# Editing a minibinder against a Streptosporangiaceae STAS domain

The starting design was a 63-residue minibinder with two helices and a trailing loop, set against a STAS domain-containing protein from Streptosporangiaceae.

Target: MIVITSRETGRGTTEIAVRGDLDSVAAGELRRVLLGAGPAAVELDLSQVEFLDCAGARTLLWADGHLRAMNGTLTVVRPSRLVMRMLRLVEFDRYLSIEKVVGAGSPAPGD

Starting design: NSLSIKERFKEFEKIDYNLMKIYKEISEKLSEEEREILTEIYEKIMKILKKYYPEYFDPKYLD

In silico complex, binder last:
């Protein structure tokens, strides 16, 4: 069971959210979404991903290269501890731009 | 005779799919301690498999 949503922000980024398991089935859907998008700064939100297998991890690495070849970028945001553990296991974390949520810290006061 | 790189990648992905299927079917029934043990087992299996499928983990071979 997988849900992928995509939206454009007011700042020229594309936010893609994945819910469920990022496995070989989800990887196919994610590839399709990215192939239909033009060059973009993409934020891939994995906060609702419970599970990542090797096919999923490989697709993240593919997505990074695909977007870079089109002068875009991929940033993985809010991966769970289990997702990060799997990325480290396959050693793909060092090739990806991963933005971690700093504990319970708020954004810096805008004032 | 030797398998092509493409055939080896499919072979690896089938193995991983089956391992992950078992993991998913069991993990909701397990305690946190038992899930950690299962994850460690998966990691050890994957370390062995990386020796036999090194190209799968090499960004050079993504296409």
């Amino acid at each position: 069971m997988i849900v992928i949503t995509s939206r454009e922000t007011g700042r020229g980024t594309t936010e893609i959210a994945v819910r469920g398991d990022l496995d070989s089935v989800a990887a196919g859907e994610l590839r399709r979404v990215l192939l239909g998008a033009g060059p973009a700064a993409v934020e891939l939100d994995l906060s609702q991903v419970e599970f990542l297998d090797c096919a999923g991890a490989r697709t993240l690495l593919w997505a990074d290269g695909h977007l870079r070849a089109m002068n875009g970028t991929l940033t993985v945001v809010r991966p769970s501890r289990l997702v990060m553990r799997m990325l480290r296991l396959v050693e793909f974390d060092r090739y990806l731009s991963i933005e971690k949520v700093v504990g319970a810290g708020s954004p810096a006061p805008g004032d | 005779n030797s398998l092509s790189i493409k055939e080896r990648f499919k072979e690896f992905e089938k193995i991983d799919y089956n391992l992950m299927k078992i993991y998913k079917e069991i993990s909701e029934k397990l305690s946190e301690e038992e899930r950690e043990i299962l994850t460690e087992i998966y990691e050890k299996i994957m370390k062995i498999l990386k020796k036999y499928y090194p190209e799968y983990f090499d960004p050079k071979y993504l296409d």

The binder's first helix lay along target F51, D53 and C54, with binder K24 pairing with target D21 and D23. Its second helix covered target R85, M86 and L89, and its loop reached target R58, L61, V90 and Y95.

All structures and shifts in binding were computed, and none was checked by experiment. Each design was compared with the reference, the best design up to that point. Edits always name binder residues.

## 1. Y56→R + L62→Q

This design underperformed badly in silico and yielded no reliable pose. Both original loop residues had rested against target R58. Placing another positive charge there while removing hydrophobic surface may have unsettled the loop.

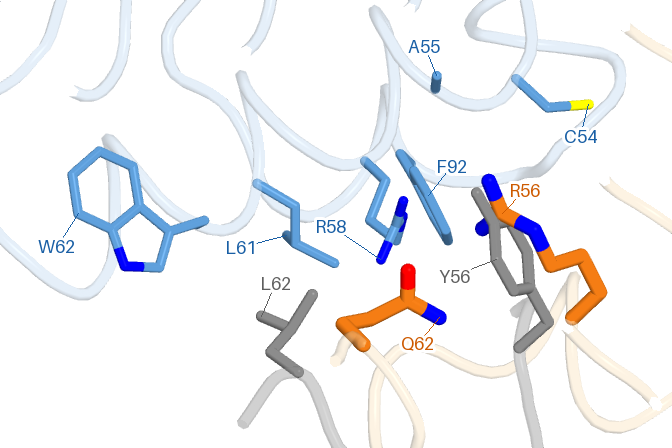
Y56→R + L62→Q near target C54, R58 and L61, with old side chains gray, new ones orange and target residues blue. In every panel, a dashed line is a polar contact in that particular model; the text follows the consensus of the predictions, so the two can differ.

## 2. E40→G + D63→E

Computed binding stayed about level, so the reference stood. Binder E40 had only grazed target R85, and glycine made no lasting contact, while the new E63 merely brushed target R58. Both positions appeared peripheral.

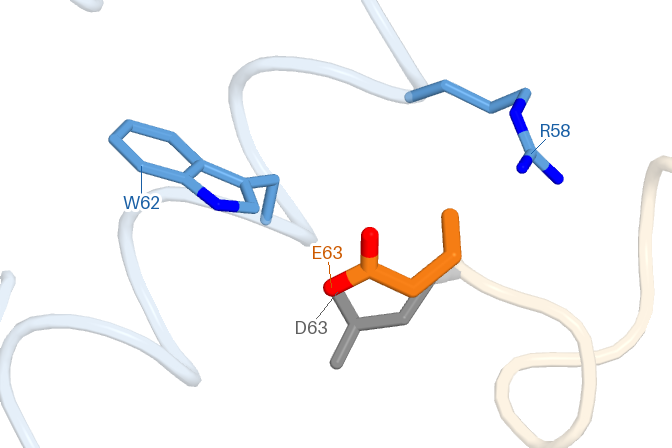
D63→E beside target R58 and W62.

## 3. Y23→L + T39→D + D63→W

Predicted affinity hardly moved, and the edits were dropped. Binder D39 formed a salt bridge with target R85, and W63 made a backbone hydrogen bond with target R31, but L23 lost the tyrosine's contact with target F51. Gains and losses may have cancelled.

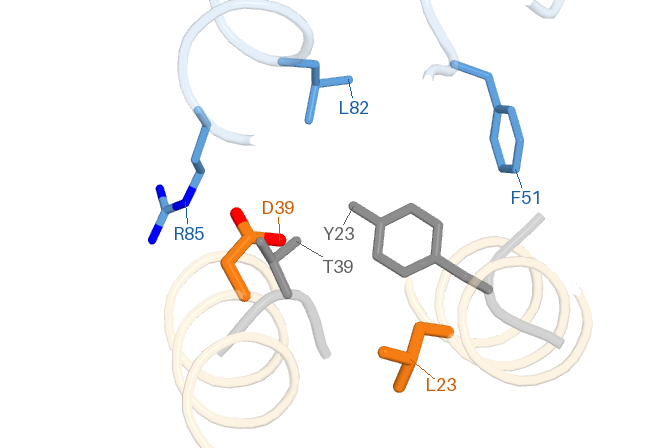
T39→D + Y23→L with target F51, L82 and R85.

## 4. D16→R + Y56→Q

The modelled interaction got much weaker, with no dependable pose. Binder D16 had sat near the like-charged target D53, so arginine looked complementary. However, D16 had also hydrogen-bonded to the backbone of target C54, and binder Y56 had lain against that cysteine. Either replacement could have been responsible.

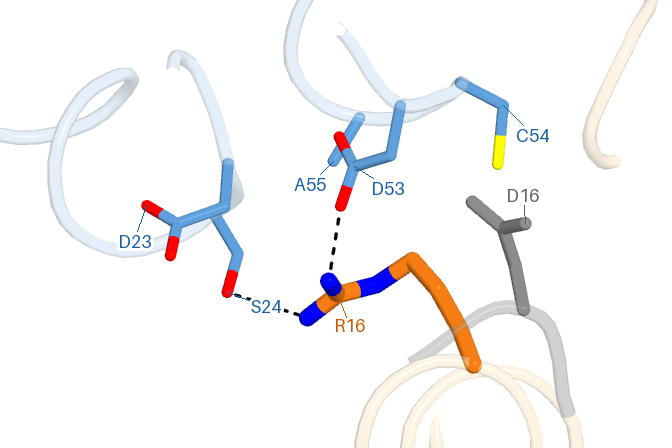
D16→R near target D53, C54 and A55.

## 5. E36→W + Y61→D

These edits were expected to reduce affinity sharply, and the binder could not be placed with confidence. Tryptophan could not reproduce binder E36's salt bridge to target R85. Binder Y61 had bonded to target R58 through its backbone, so that edit's effect was harder to read.

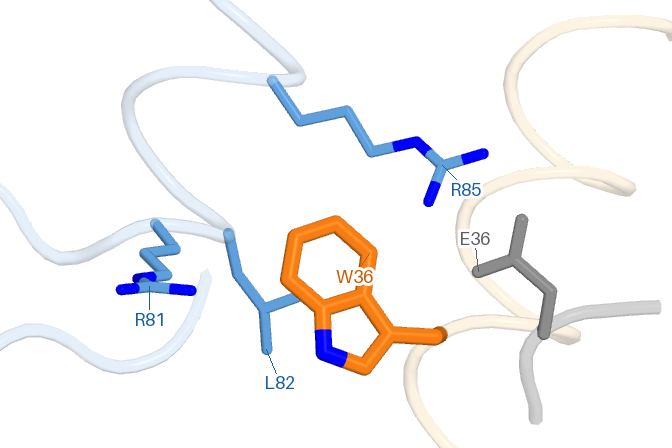
E36→W beside target R81, L82 and R85.

## 6. F12→Y + Y56→M + L62→F

Computed binding went down. Binder Y12 still met target C54, and F62 kept target R58 while trading L61 for F92. Binder M56 only skimmed target C54 and R58 and lacked the earlier backbone hydrogen bond, suggesting that a flexible chain seated the loop less well than a ring.

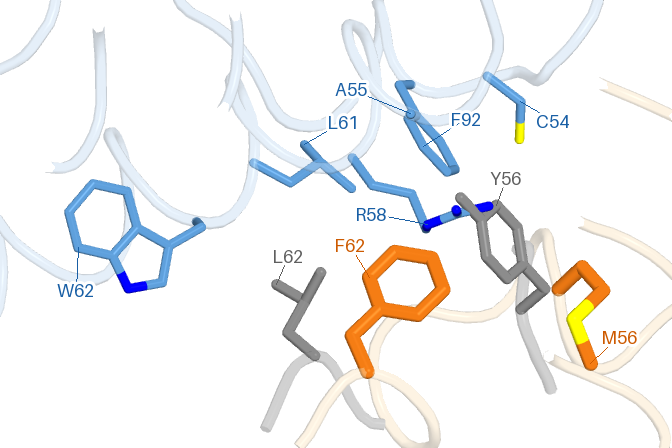
L62→F + Y56→M around target C54, R58, L61 and F92.

## 7. Y42→E

This design outperformed the reference in silico and replaced it. Glutamate gave up the tyrosine's packing against target M86 and L89 for a salt bridge with target R85, which binder E36 and E43 stopped making. Binder M20 now reached target M86 and L89, so repacking may have mattered alongside charge.

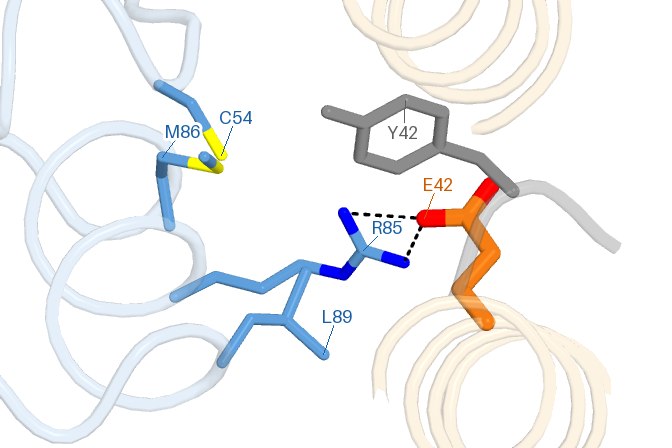
Y42→E with target R85, M86 and L89.

## 8. E13→F

This single edit made for a far weaker predicted binder, without a trustworthy pose. Binder E13 had rested on target A55. A bulky, rigid ring may not have fitted so close to the target helix.

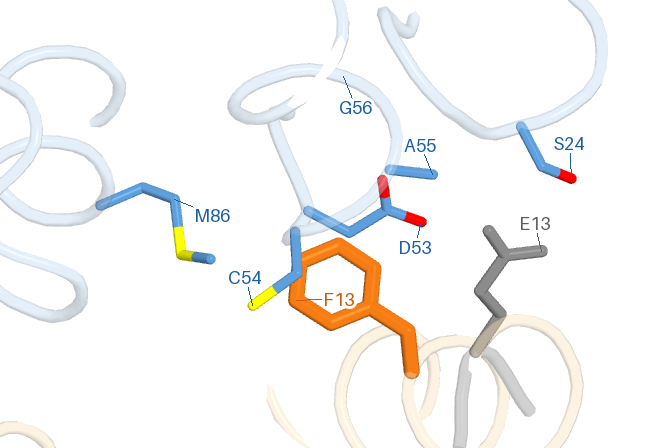
E13→F near target C54, A55 and G56, with the variant laid onto the earlier design's pose.

## 9. E42→Y + K50→I

The modelled interaction got stronger, and both edits entered the reference. The restored binder Y42 exchanged the salt bridge to target R85 for packing against target F51 and M86. Binder I50, like the lysine, only brushed target L89 and V90.

This sequence differed from the start by K50→I alone, which pointed to isoleucine as useful. It plausibly suited those hydrophobic neighbours, though such light contact explained little.

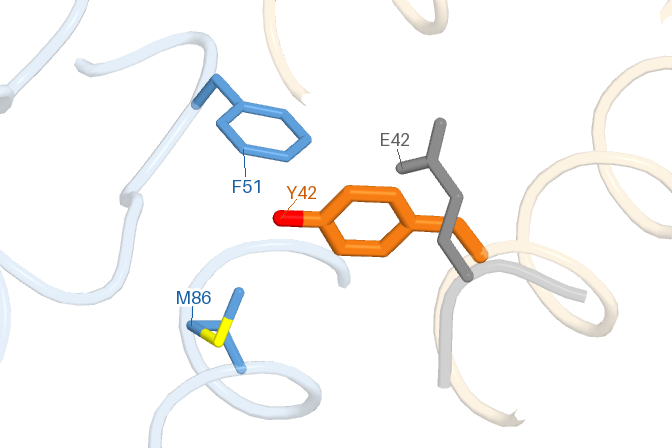
E42→Y with target F51 and M86, with the old binder laid onto the new pose.

## 10. F9→I + Y23→F + M46→V

Together these edits were expected to enhance affinity, and all were carried forward. Binder V46 kept target C54 and L89 and added M86, while binder Y42 gained contact with target D53. Binder I9 eased away from target R58, and F23 had no persistent contact. Compact valine may have allowed closer seating, but no edit was isolated.

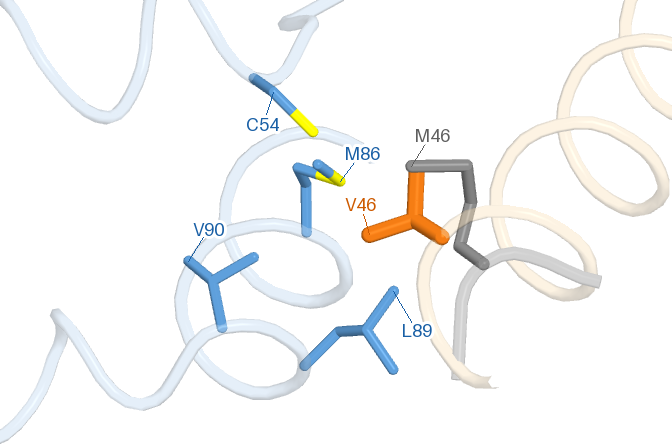
M46→V among target C54, M86, L89 and V90.

## 11. Y42→L + L62→A

Computed binding fell steeply, and no convincing pose emerged. Binder Y42 had spanned target F51, D53 and M86 and hydrogen-bonded to the backbone of target C54, a bond leucine's side chain could not make. Alanine probably also left a gap where binder L62 had met target R58 and L61.

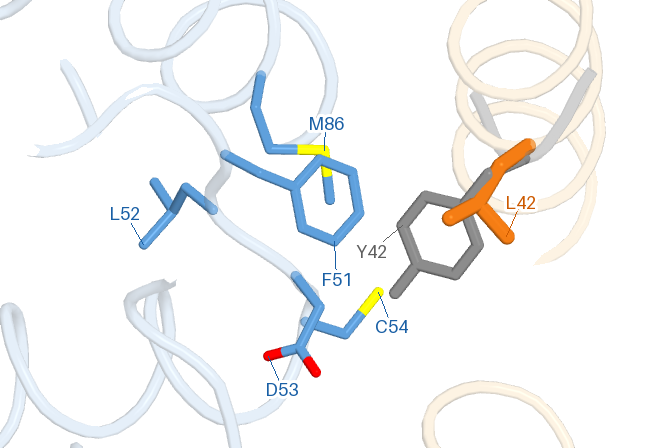
Y42→L near target F51, D53, C54 and M86, with the variant laid onto the earlier design's pose.

## 12. D16→N

The design performed about like the reference in silico and was not kept. Asparagine replaced a like-charge encounter with target D53 with a hydrogen bond. Meanwhile, binder T39 lost target F51 and binder Y56 lost its bond to the target C54 backbone, perhaps offsetting the benefit.

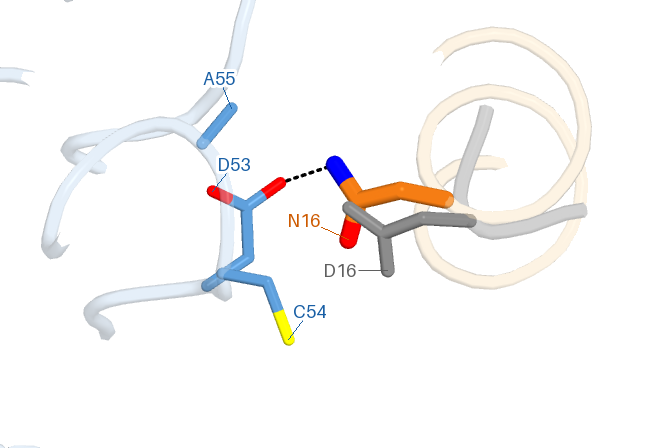
D16→N beside target D53, C54 and A55.

## 13. F12→Q + K24→V

A much weaker binder was predicted. Neither new residue held on to the target: Q12 lost the ring's packing against target C54, and V24 lost the salt bridges to target D21 and D23. A short, uncharged side chain was a poor chemical match for that acidic pair.

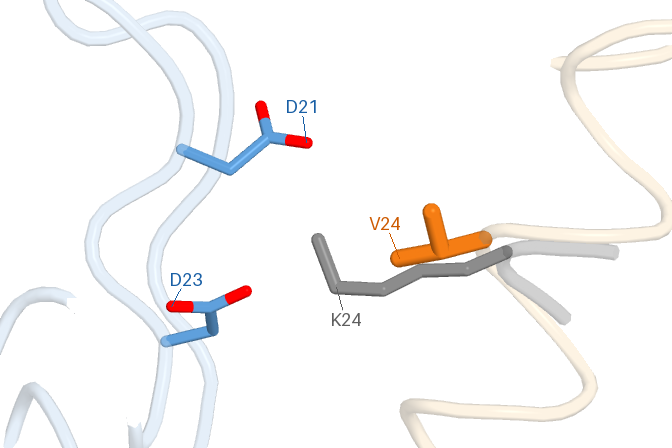
K24→V opposite target D21 and D23.

## 14. K24→A + Y56→L + Y61→Q

The modelled interaction weakened greatly. Binder A24 likewise left target D21 and D23 without their lysine partner. Binder L56 kept a backbone bond to target R58 but stopped packing against it and target C54, while binder Q61 lost its hold on that arginine. The damage may have been shared between helix and loop.

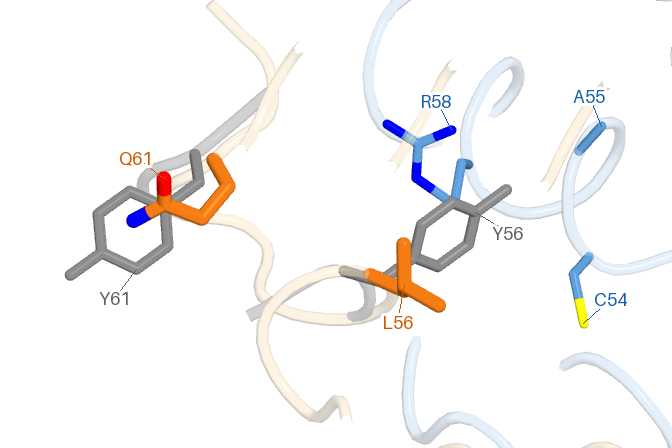
Y56→L + Y61→Q near target C54, A55 and R58.

## 15. Y42→H + K47→N + P59→I

This combination underperformed by a wide margin in silico. Binder H42 only grazed target M86, giving up the tyrosine's broad footprint. Binder N47 still met target L89, and I59 kept target L61 but lost Y95. Position 42 shed the most contact, making it a likely but unproven cause.

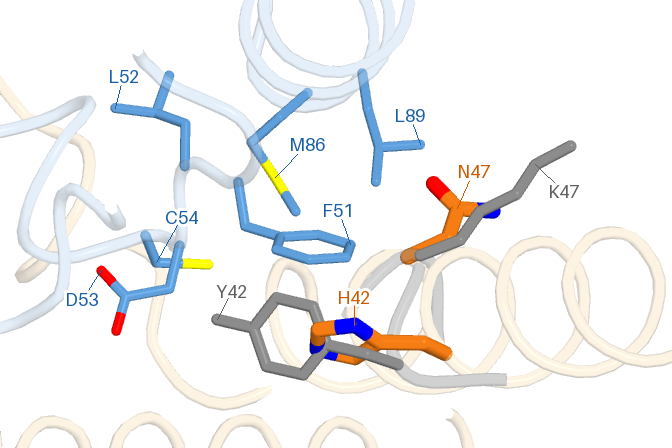
Y42→H + K47→N with target F51, D53, M86 and L89.

## 16. D16→N + M20→S

Computed binding went up, and this design became the reference. Binder N16 and S20 both hydrogen-bonded to target D53, and N16 also bonded to the target C54 backbone. Binder F23 and K24 gained packing against target F51, although binder Y42 lost its contacts with target D53 and C54.

Since D16→N alone had changed little, serine made the difference, possibly in partnership with asparagine. A small hydroxyl-bearing side chain likely suited the aspartate better than methionine did.

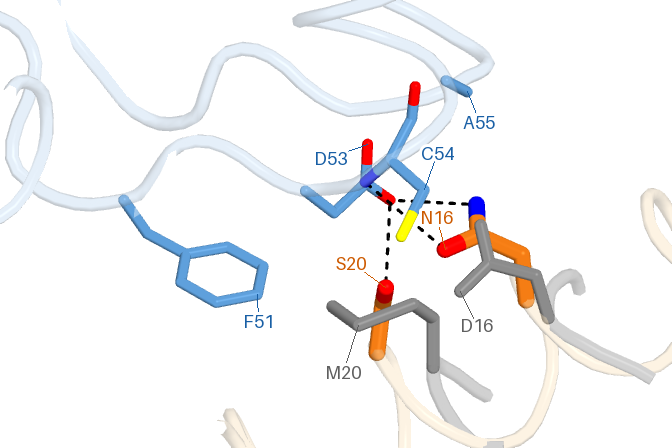
D16→N + M20→S around target F51, D53 and C54.

## 17. F12→M + Y56→K

These edits were expected to cut affinity substantially. Binder M12 still touched target C54, but K56 lost that contact and brought a positive charge close to target R58. Repulsion may have compounded the loss of the rings, and binder S20 and F23 also slipped off target F51.

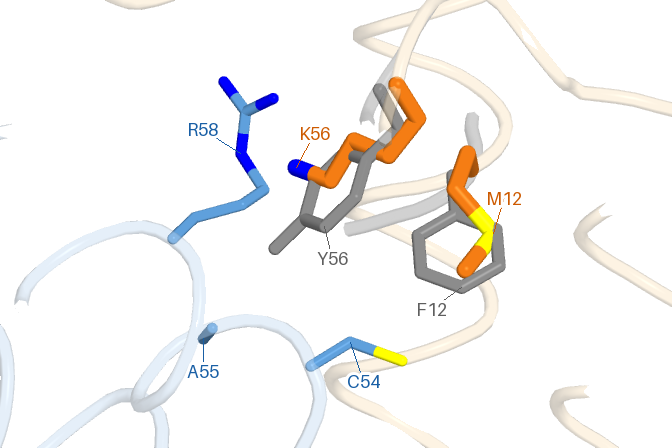
Y56→K + F12→M near target C54, A55 and R58.

## 18. I9→W + F23→V + P59→W

The result was expected to be a weaker binder. Binder W9 leaned more fully on target R58, and V23 still met target F51. Binder W59, however, lost target Y95 and scarcely reached L61, suggesting that proline's compact ring had fitted better.

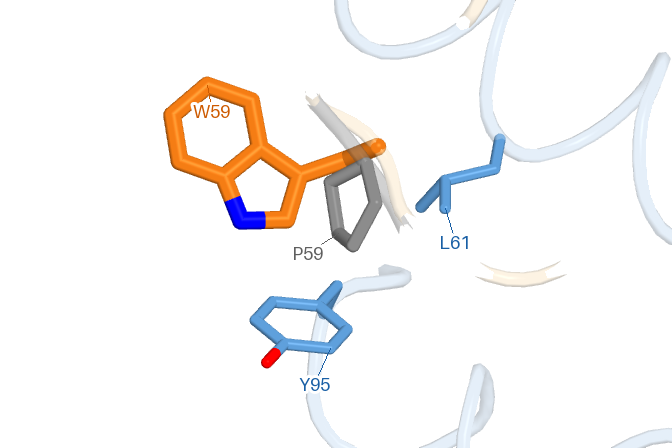
P59→W beside target L61 and Y95.

## The best design and what the target wants

Design 16 was best overall. It carried F9→I + D16→N + M20→S + Y23→F + M46→V + K50→I, far outperformed the start in silico, and had a confidently modelled interface.

Final design: NSLSIKERIKEFEKINYNLSKIFKEISEKLSEEEREILTEIYEKIVKILIKYYPEYFDPKYLD

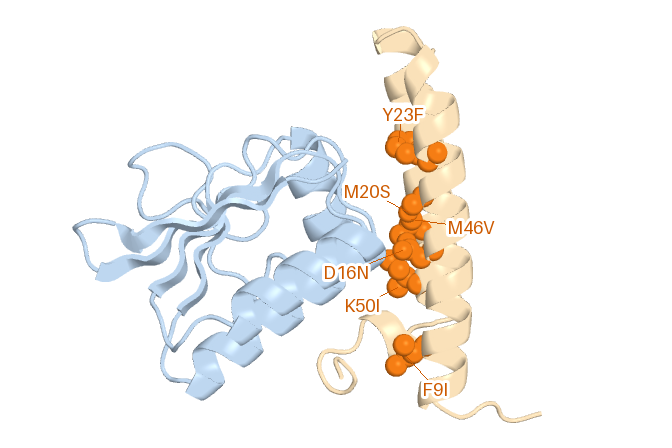
The whole final complex, with the target pale blue, the binder pale orange and side chains that differ from the start as orange spheres.

On the binder's first helix, the predictions favored neutral hydrogen-bond donors, N16 with S20, facing target D53, and a positive K24 facing target D21 and D23. Aromatic F12 and F23 covered target C54 and F51.

On the second helix, they favored compact hydrophobic V46 and I50 near target L89, with acidic E36 and E43 facing target R85. Position 42 worked as either tyrosine packing against target M86 or glutamate pairing with R85.

In the binder's loop, they favored keeping Y56, P59, Y61 and L62 along target R58, L61 and Y95, while the untested F57 covered target V90 and F92. Every design that replaced Y56 fared worse, though always with other edits present.

The clearest thing to avoid was phenylalanine at binder position 13. With less certainty, because the edits came in groups, the predictions also argued against positive charge at 56, short nonpolar residues at 24, leucine or histidine at 42, and replacing F12 or P59.